Side-chain replacements in a minibinder against Endonuclease III

The surface of Endonuclease III covered by this 89-residue minibinder spans several helices and their connecting loops. It is rich in arginine and lysine, with aromatic rings and exposed backbone groups among them. Every structure and change in binding described here comes from prediction, not measurement.

Target: MLKKERYKLFVDYFSKHQPNPVTELHYSNPYELLVAVILSAQCTDKRINQITPALFERFPAVEALAEASVEEIFSYIRSVSYPNNKAKHLAGMAKMLVEQFDSEVPPAYSDLQKLPGVGRKTANVIVSIVFDTPAIAVDTHVFRVANRIGLTTNAKTPLAVEMQLMEHLPKQTLGMAHHWLILHGRYICLARRPKCEVCPLTHFCKYYQSGKAALVLNKTAKVAKPNKTSPAKAAKAKTLKPATGTPADDL

Starting binder: MSERKKEDLEEMFAKTQKAISLLKSGDGEYYDEFTRGGDGADGDFEDIYDELFPIIEPLVTEPYFTQAELDEIEEKVTKFFDKELAKFE

Here is the predicted structure of the unmutated complex.
């Protein structure tokens, strides 16, 4: 199957079945989204959604956050990954928005990257969600799913995946494709145990067509035979609920 | 702030080692939950991730490993972080 045909089938499927995909992060405005995305680095969206209600009640606008001490910010986010660095970044980011950007999240990718804690991936998320700029952020889920399906080839870095996806996806689909790939990777195409038995993409997926899915099922069956019980694994599979109206409810 | 950056680098190393340990023990469901990331990336460490990623890329995409493959990746990861942490001496 040609790579071009995979892209068409991929876009056709998700455009019909998930026409309005959204981030699982909870936010009410661009300020809240930027804070949530900075906090979400190497941390689950579920963990971020648990702490942001109190954080946004205390700091409802960027001006309030810009006046806060790093220590006060830390007290609200201590349970996230890298909380000391993230507290410093939030403080510096808020001060820069107030002082240099009229207290508004700037639309330009290059301006976003000036903000403390905002790199290539975070800037791509913000411009895509807030400003409808054609961009696609690549995390581990996007990376894995794109490579497994065969949307990308020989792409060994997130940047290489980003470049190939931008080359082949229609520009107007980049923002949606980001969410399609992330959500598919989070809930179906798992790193260790891809759920190919319920995957709707198997008829064009390079990984599935290669026979690697059959190898995974055989190894899983053999591991399940000896005295091994995995109550946590079975409970997780059984407790997945399709709360599709809000991003974090599926967790 | 070099000490704070060092501490974050140490956390990144520990999380990467934990991910490899989970694969060695065969706990695939806990591995998938442990390695689940958010939408953002820390801009201060993005360049470090770009250098680390080719080393850990098989952990992201391949569902199965031999113990020898995991040992090889773990050795490369240890050498990478030993080099990066040495910059804070």
């Amino acid at each position: 199957m040609l790579k071009k045909e995979r892209y068409k089938l991929f876009v056709d499927y998700f455009s019909k079945h998930q026409p309005n995909p959204v981030t699982e992060l909870h936010y009410s405005n661009p300020y809240e989204l930027l804070v949530a995305v900075i906090l979400s680095a190497q941390c689950t969206d579920k963990r971020i959604n648990q702490i942001t209600p109190a954080l946004f009640e205390r700091f409802p606008a960027v001006e309030a956050l810009a006046e806060a001490s790093v220590e006060e910010i830390f007290s609200y986010i201590r349970s996230v990954s890298y909380p000391n660095n993230k507290a410093k970044h939030l403080a510096g980011m808020a001060k820069m928005l107030v002082e240099q950007f009229d207290s508004e999240v700037p639309p330009a990718y290059s301006d976003l990257q000036k903000l403390p804690g905002v790199g290539r991936k975070t800037a791509n998320v913000i411009v895509s969600i807030v400003f409808d700029t054609p961009a696609i952020a690549v995390d581990t889920h996007v990376f894995r799913v794109a490579n497994r399906i065969g949307l990308t080839t020989n792409a060994k870095t997130p940047l290489a995946v980003e470049m190939q996806l931008m080359e082949h996806l229609p520009k107007q689909t980049l923002g949606m494709a980001h969410h399609w790939l992330i959500l598919h990777g989070r809930y179906i195409c798992l790193a260790r145990r891809p759920k190919c038995e319920v995957c709707p993409l198997t008829h064009f997926c390079k990984y599935y067509q290669s026979g690697k899915a059959a190898l995974v099922l055989n190894k899983t069956a053999k591991v399940a035979k000896p005295n091994k019980t995995s109550p946590a694994k079975a409970a997780k599979a059984k407790t997945l609920k399709p709360a599709t109206g809000t991003p974090a409810d599926d967790l | 702030m070099s000490e704070r950056k060092k501490e974050d680098l140490e956390e990144m190393f520990a999380k990467t080692q934990k991910a490899i340990s989970l694969l060695k023990s065969g706990d695939g469901e806990y591995y998938d939950e442990f390695t689940r990331g958010g939408d953002g990336a820390d801009g201060d460490f993005e360049d470090i991730y770009d250098e680390l990623f080719p080393i850990i890329e098989p952990l992201v995409t391949e569902p199965y490993f031999t113990q020898a493959e995991l040992d090889e990746i773990e050795e490369k990861v240890t050498k990478f972080f030993d080099k990066e942490l040495a910059k804070f001496e």

Each round makes one or two replacements in the parent, the best binder so far, and compares the result with it.

Q: Binder E46, in helix 3, rests against target G119 and R120, forms a salt bridge with R120 and hydrogen-bonds to the backbone of R120 and K121. What does E46L do?

A: Predicted affinity is lower. Leucine finds no lasting contact and the binder shifts, probably because a hydrocarbon cannot take over glutamate's polar bonds.

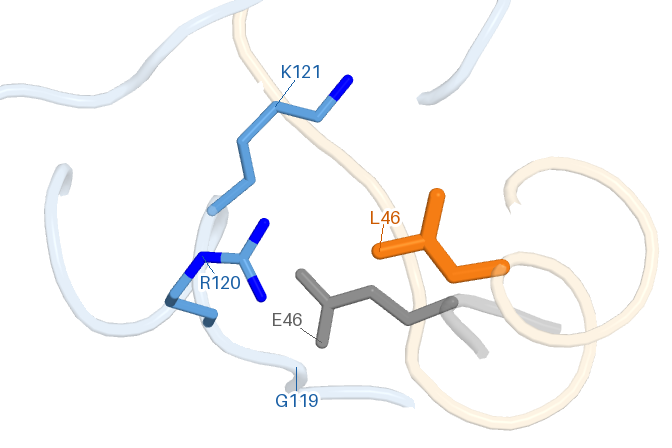
E46L beside target G119, R120 and K121, with the old side chain gray, the new one orange and target residues blue. Only one of the repeated predictions is pictured each time, with dashes for its possible hydrogen bonds; the text goes by what most predictions agree on, which may be fewer bonds.

Q: Binder R4, in helix 1, lies against target N84 and N85, and binder loop residue R36 against target R186. How do R4Q and R36G fare together?

A: The variant is far inferior by the score. It cannot be placed reliably on the target, so no contacts explain the loss, and neither replacement can be blamed alone.

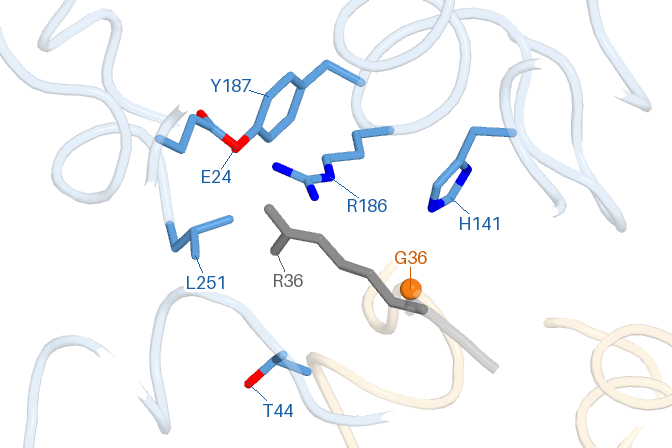
R36G, with the variant laid onto the parent's pose, near target T44, H141 and R186.

Q: Binder D32, in helix 2, touches target L190 and R192 and hydrogen-bonds to the backbone of A191 and R192. Binder loop residue Y64 meets target V216 and K219. What follows from D32G with Y64M?

A: Predicted affinity is about the same, and the parent stays. Methionine keeps tyrosine's partners, while glycine loses aspartate's. A new hydrogen bond from the backbone of binder T35 to target T140 may compensate.

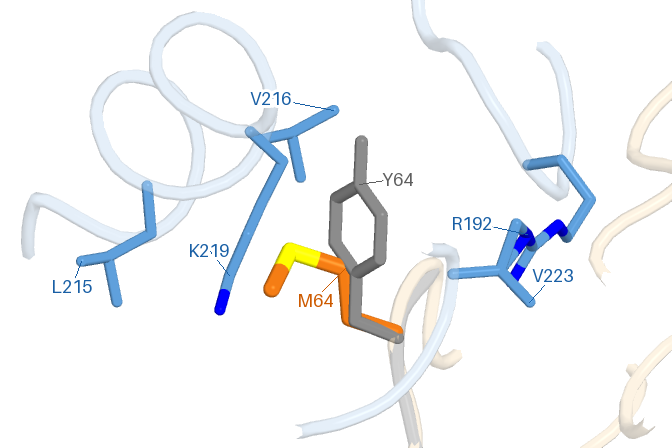
Y64M near target V216 and K219, with the parent laid onto the new pose.

Q: In a binder loop, D42 hydrogen-bonds to target N85, and D44 to target H89. What about D42T with D44Y?

A: The score is essentially level, so neither is kept. Threonine touches target A41, and tyrosine lies against target N85, K86 and H89. The added packing may be offset by lost polar bonds, including binder D50's salt bridge to target R120.

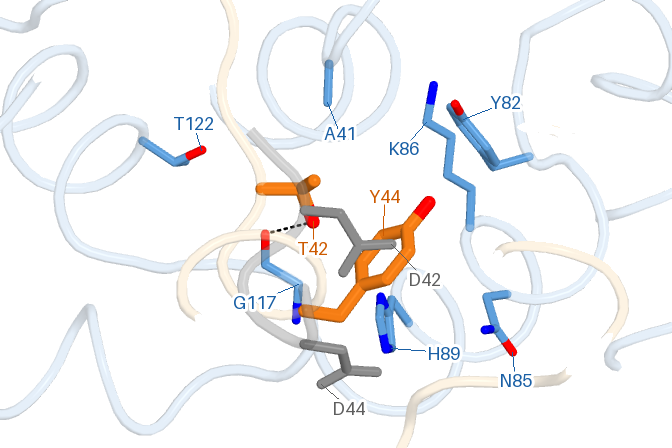
D42T and D44Y with target A41, N85, K86 and H89.

Q: Binder F53, in helix 3, sits against target F143 and P158. How does F53I compare?

A: It is inferior by the score. Isoleucine reaches the same partners but may fit them less well than a flat ring. Elsewhere, binder D32 loses its hold on target A191 and R192, which could also contribute.

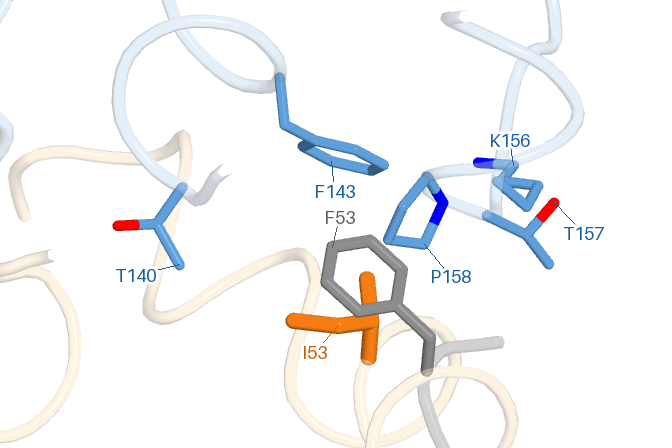
F53I beside target F143 and P158.

Q: Binder loop residue F65 only grazes target R192. What happens with F65L?

A: Predicted affinity is higher, and this variant becomes the parent. Leucine also scarcely reaches R192. Binder Y31 gains contact with target A191, and binder Y64 a hydrogen bond to target K219, but other bonds disappear, so the contacts offer no clear explanation.

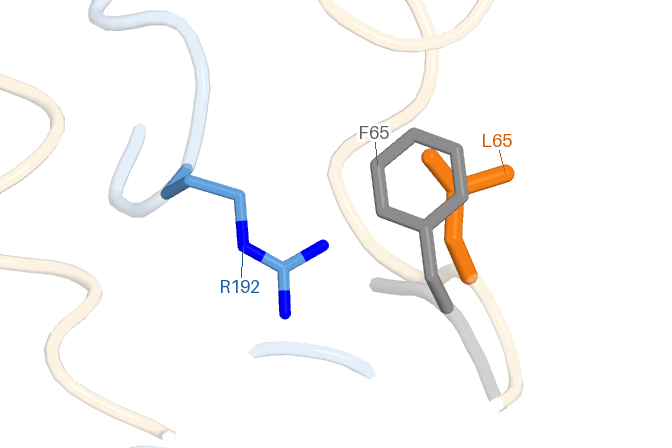
F65L near target R192.

Q: In this parent, binder R4 touches target N84 and sits near the like charge of target K88. What does R4S bring?

A: Little changes in predicted affinity, and the parent stands. Serine just brushes target N84, N85 and K88. Relief from repulsion may balance the lost packing.

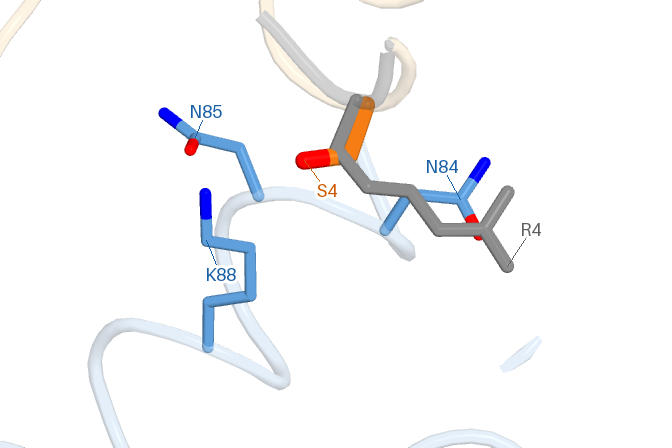
R4S near target N84, N85 and K88, with the parent laid onto the new pose.

Q: Binder G28, in helix 2, makes only glancing contact with target R192. Where does G28D rank?

A: It is superior by the score and is carried forward. Aspartate lies against target R192 and R193 and forms salt bridges with R192 and K219. A negative charge plausibly suits this basic patch.

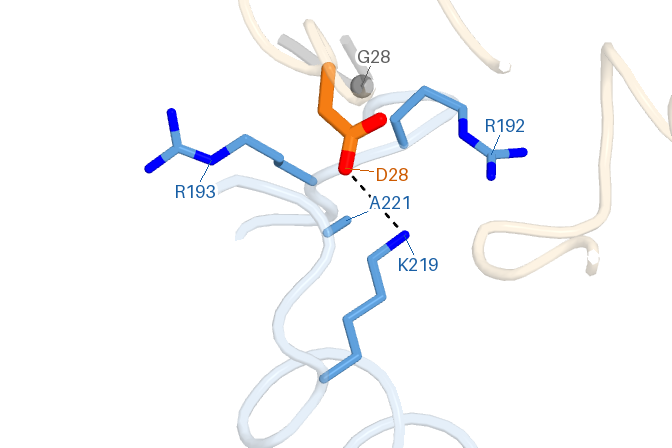
G28D with target R192, R193 and K219.

Q: Binder R4 still touches target N84, while binder loop residue D39 contacts target T140 and bonds to it through its own backbone. What comes of R4S with D39W?

A: The pair gives higher predicted affinity, and both enter the parent. The binder shifts, and serine hydrogen-bonds to target N85 and touches K88. Tryptophan keeps the backbone bond and meets L251 at the target's C-terminus, while binder K15 engages target D250 and L251. Since R4S alone is neutral in an earlier parent, tryptophan's broad nonpolar face is the likelier cause, though D39W is not tested alone.

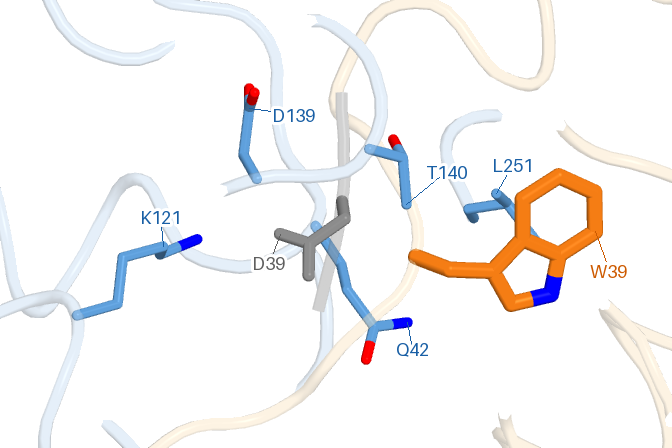
D39W with target T140 and L251.

Q: Binder Y64 now hardly reaches target R192. What is the effect of Y64E?

A: By the score it is a near tie, and tyrosine stays. Glutamate forms a salt bridge with target K219, perhaps worth no more than the cost of drawing both charges away from water.

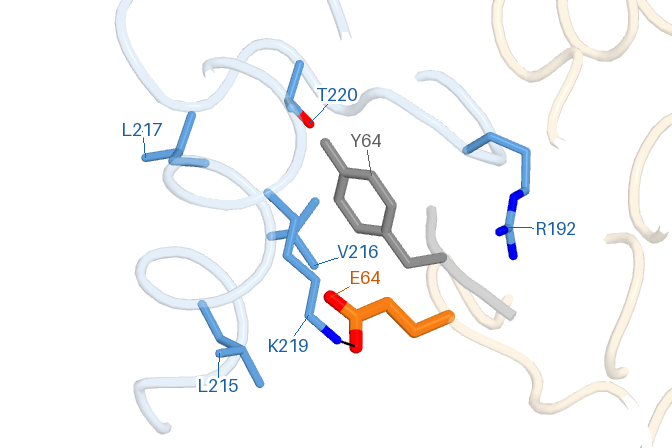
Y64E near target R192, V216 and K219.

Q: Binder E46 still touches target G119 and R120, holding R120 by a salt bridge and a hydrogen bond to its backbone. What if the replacement is E46Q?

A: Predicted affinity holds roughly steady, leaving the parent in place. Glutamine loses the salt bridge but still touches R120 and bonds to its backbone. Set beside leucine's result, this suggests that hydrogen bonding matters more here than charge.

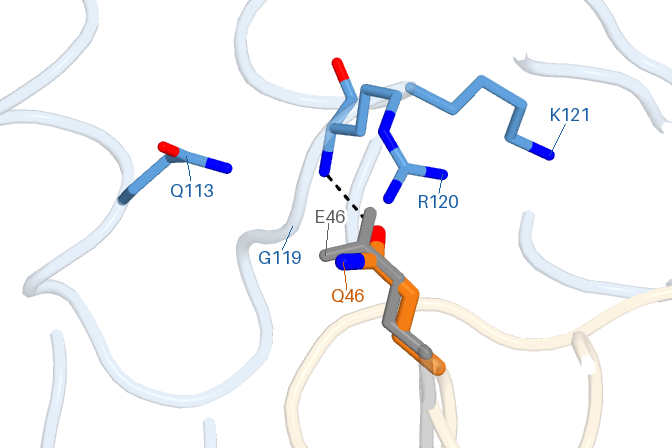
E46Q beside target G119, R120 and K121.

Q: In the binder's loops, G43 skims target G117, V118 and G119, while P63 touches target R192 and Y207, its backbone bonding to R192. How do G43Q and P63Q do?

A: Together they are inferior by the score. Binder Q43 bonds to the backbone of target Q113, and binder Q63 to that of target R192. However, the pose moves, parting binder K15 and K18 from target D250 and D249. Those losses may outweigh the gains, though the two replacements cannot be judged separately.

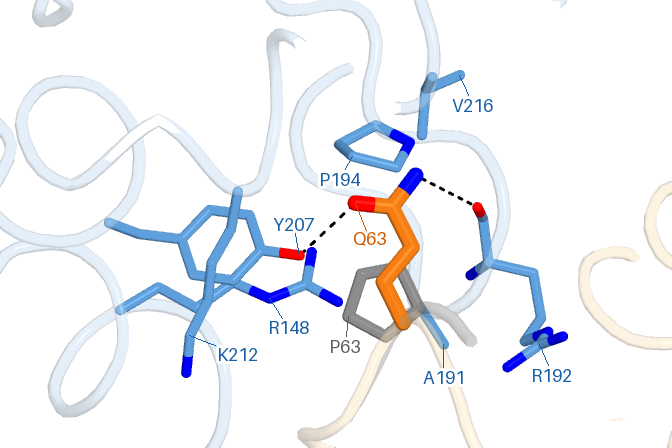
P63Q with target R192, P194 and Y207.

Q: Binder F34, in helix 2, lies along target D249, D250 and L251, sharing a backbone-to-backbone hydrogen bond with L251. What does F34I change?

A: Lower predicted affinity results. The backbone bond survives but the packing goes, suggesting that the shorter, branched side chain cannot cover the target's tail.

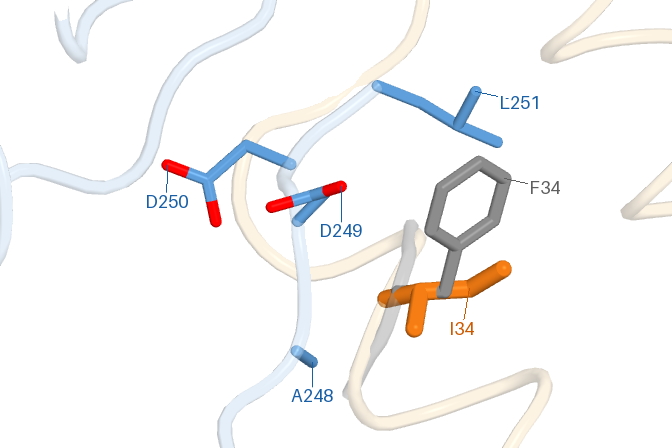
F34I beside target D249, D250 and L251.

Q: Binder T61, in helix 3, hydrogen-bonds through its backbone to target R148. How does T61R turn out?

A: It scores much like the parent and is not adopted. Arginine adds contact with target N147 and keeps the bond, which presumably depends little on the side chain.

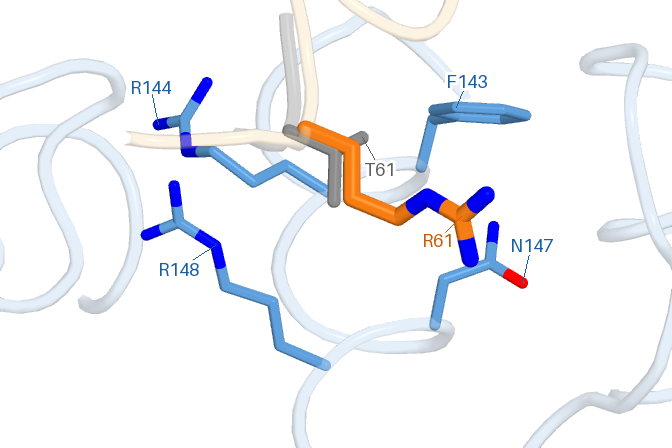
T61R near target N147 and R148.

Q: Return to binder F34, resting on target D249, D250 and L251. What does F34Y do?

A: Predicted affinity is practically unchanged, and phenylalanine remains. Tyrosine preserves both the packing and the backbone bond. The contrast with isoleucine points to the aromatic ring as the useful feature.

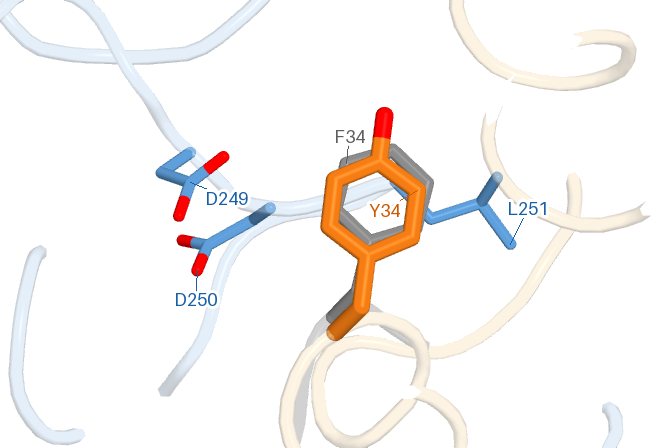
F34Y beside target D249, D250 and L251.

The best design overall carries R4S, G28D, D39W and F65L. It is far superior to the start by the score, and its interface is modelled with confidence.

Final binder: MSESKKEDLEEMFAKTQKAISLLKSGDDEYYDEFTRGGWGADGDFEDIYDELFPIIEPLVTEPYLTQAELDEIEEKVTKFFDKELAKFE

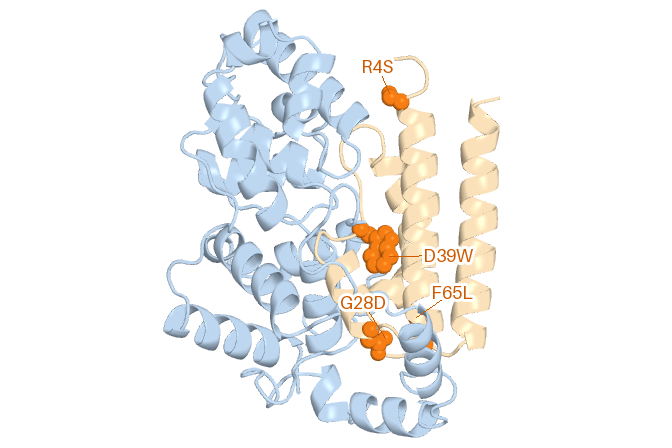
The final complex, with the target pale blue, the binder pale orange and the side chains from R4S, G28D, D39W and F65L as orange spheres.

So what does this target want from a binder? The predictions favor an acidic side chain at binder position 28, facing target R192 and R193, and a hydrogen-bonding glutamate or glutamine at 46, facing target R120. They favor aromatic rings at binder position 53, against target F143 and P158, and at 34, along the target's tail, probably helped by tryptophan at 39. Leucine is preferred to phenylalanine at 65, for unclear reasons.

Binder positions 4, 61 and 64 tolerate some variety. The predictions argue against leucine at 46, isoleucine at 34 or 53, the pairing of G43Q with P63Q and, most strongly, R4Q combined with R36G.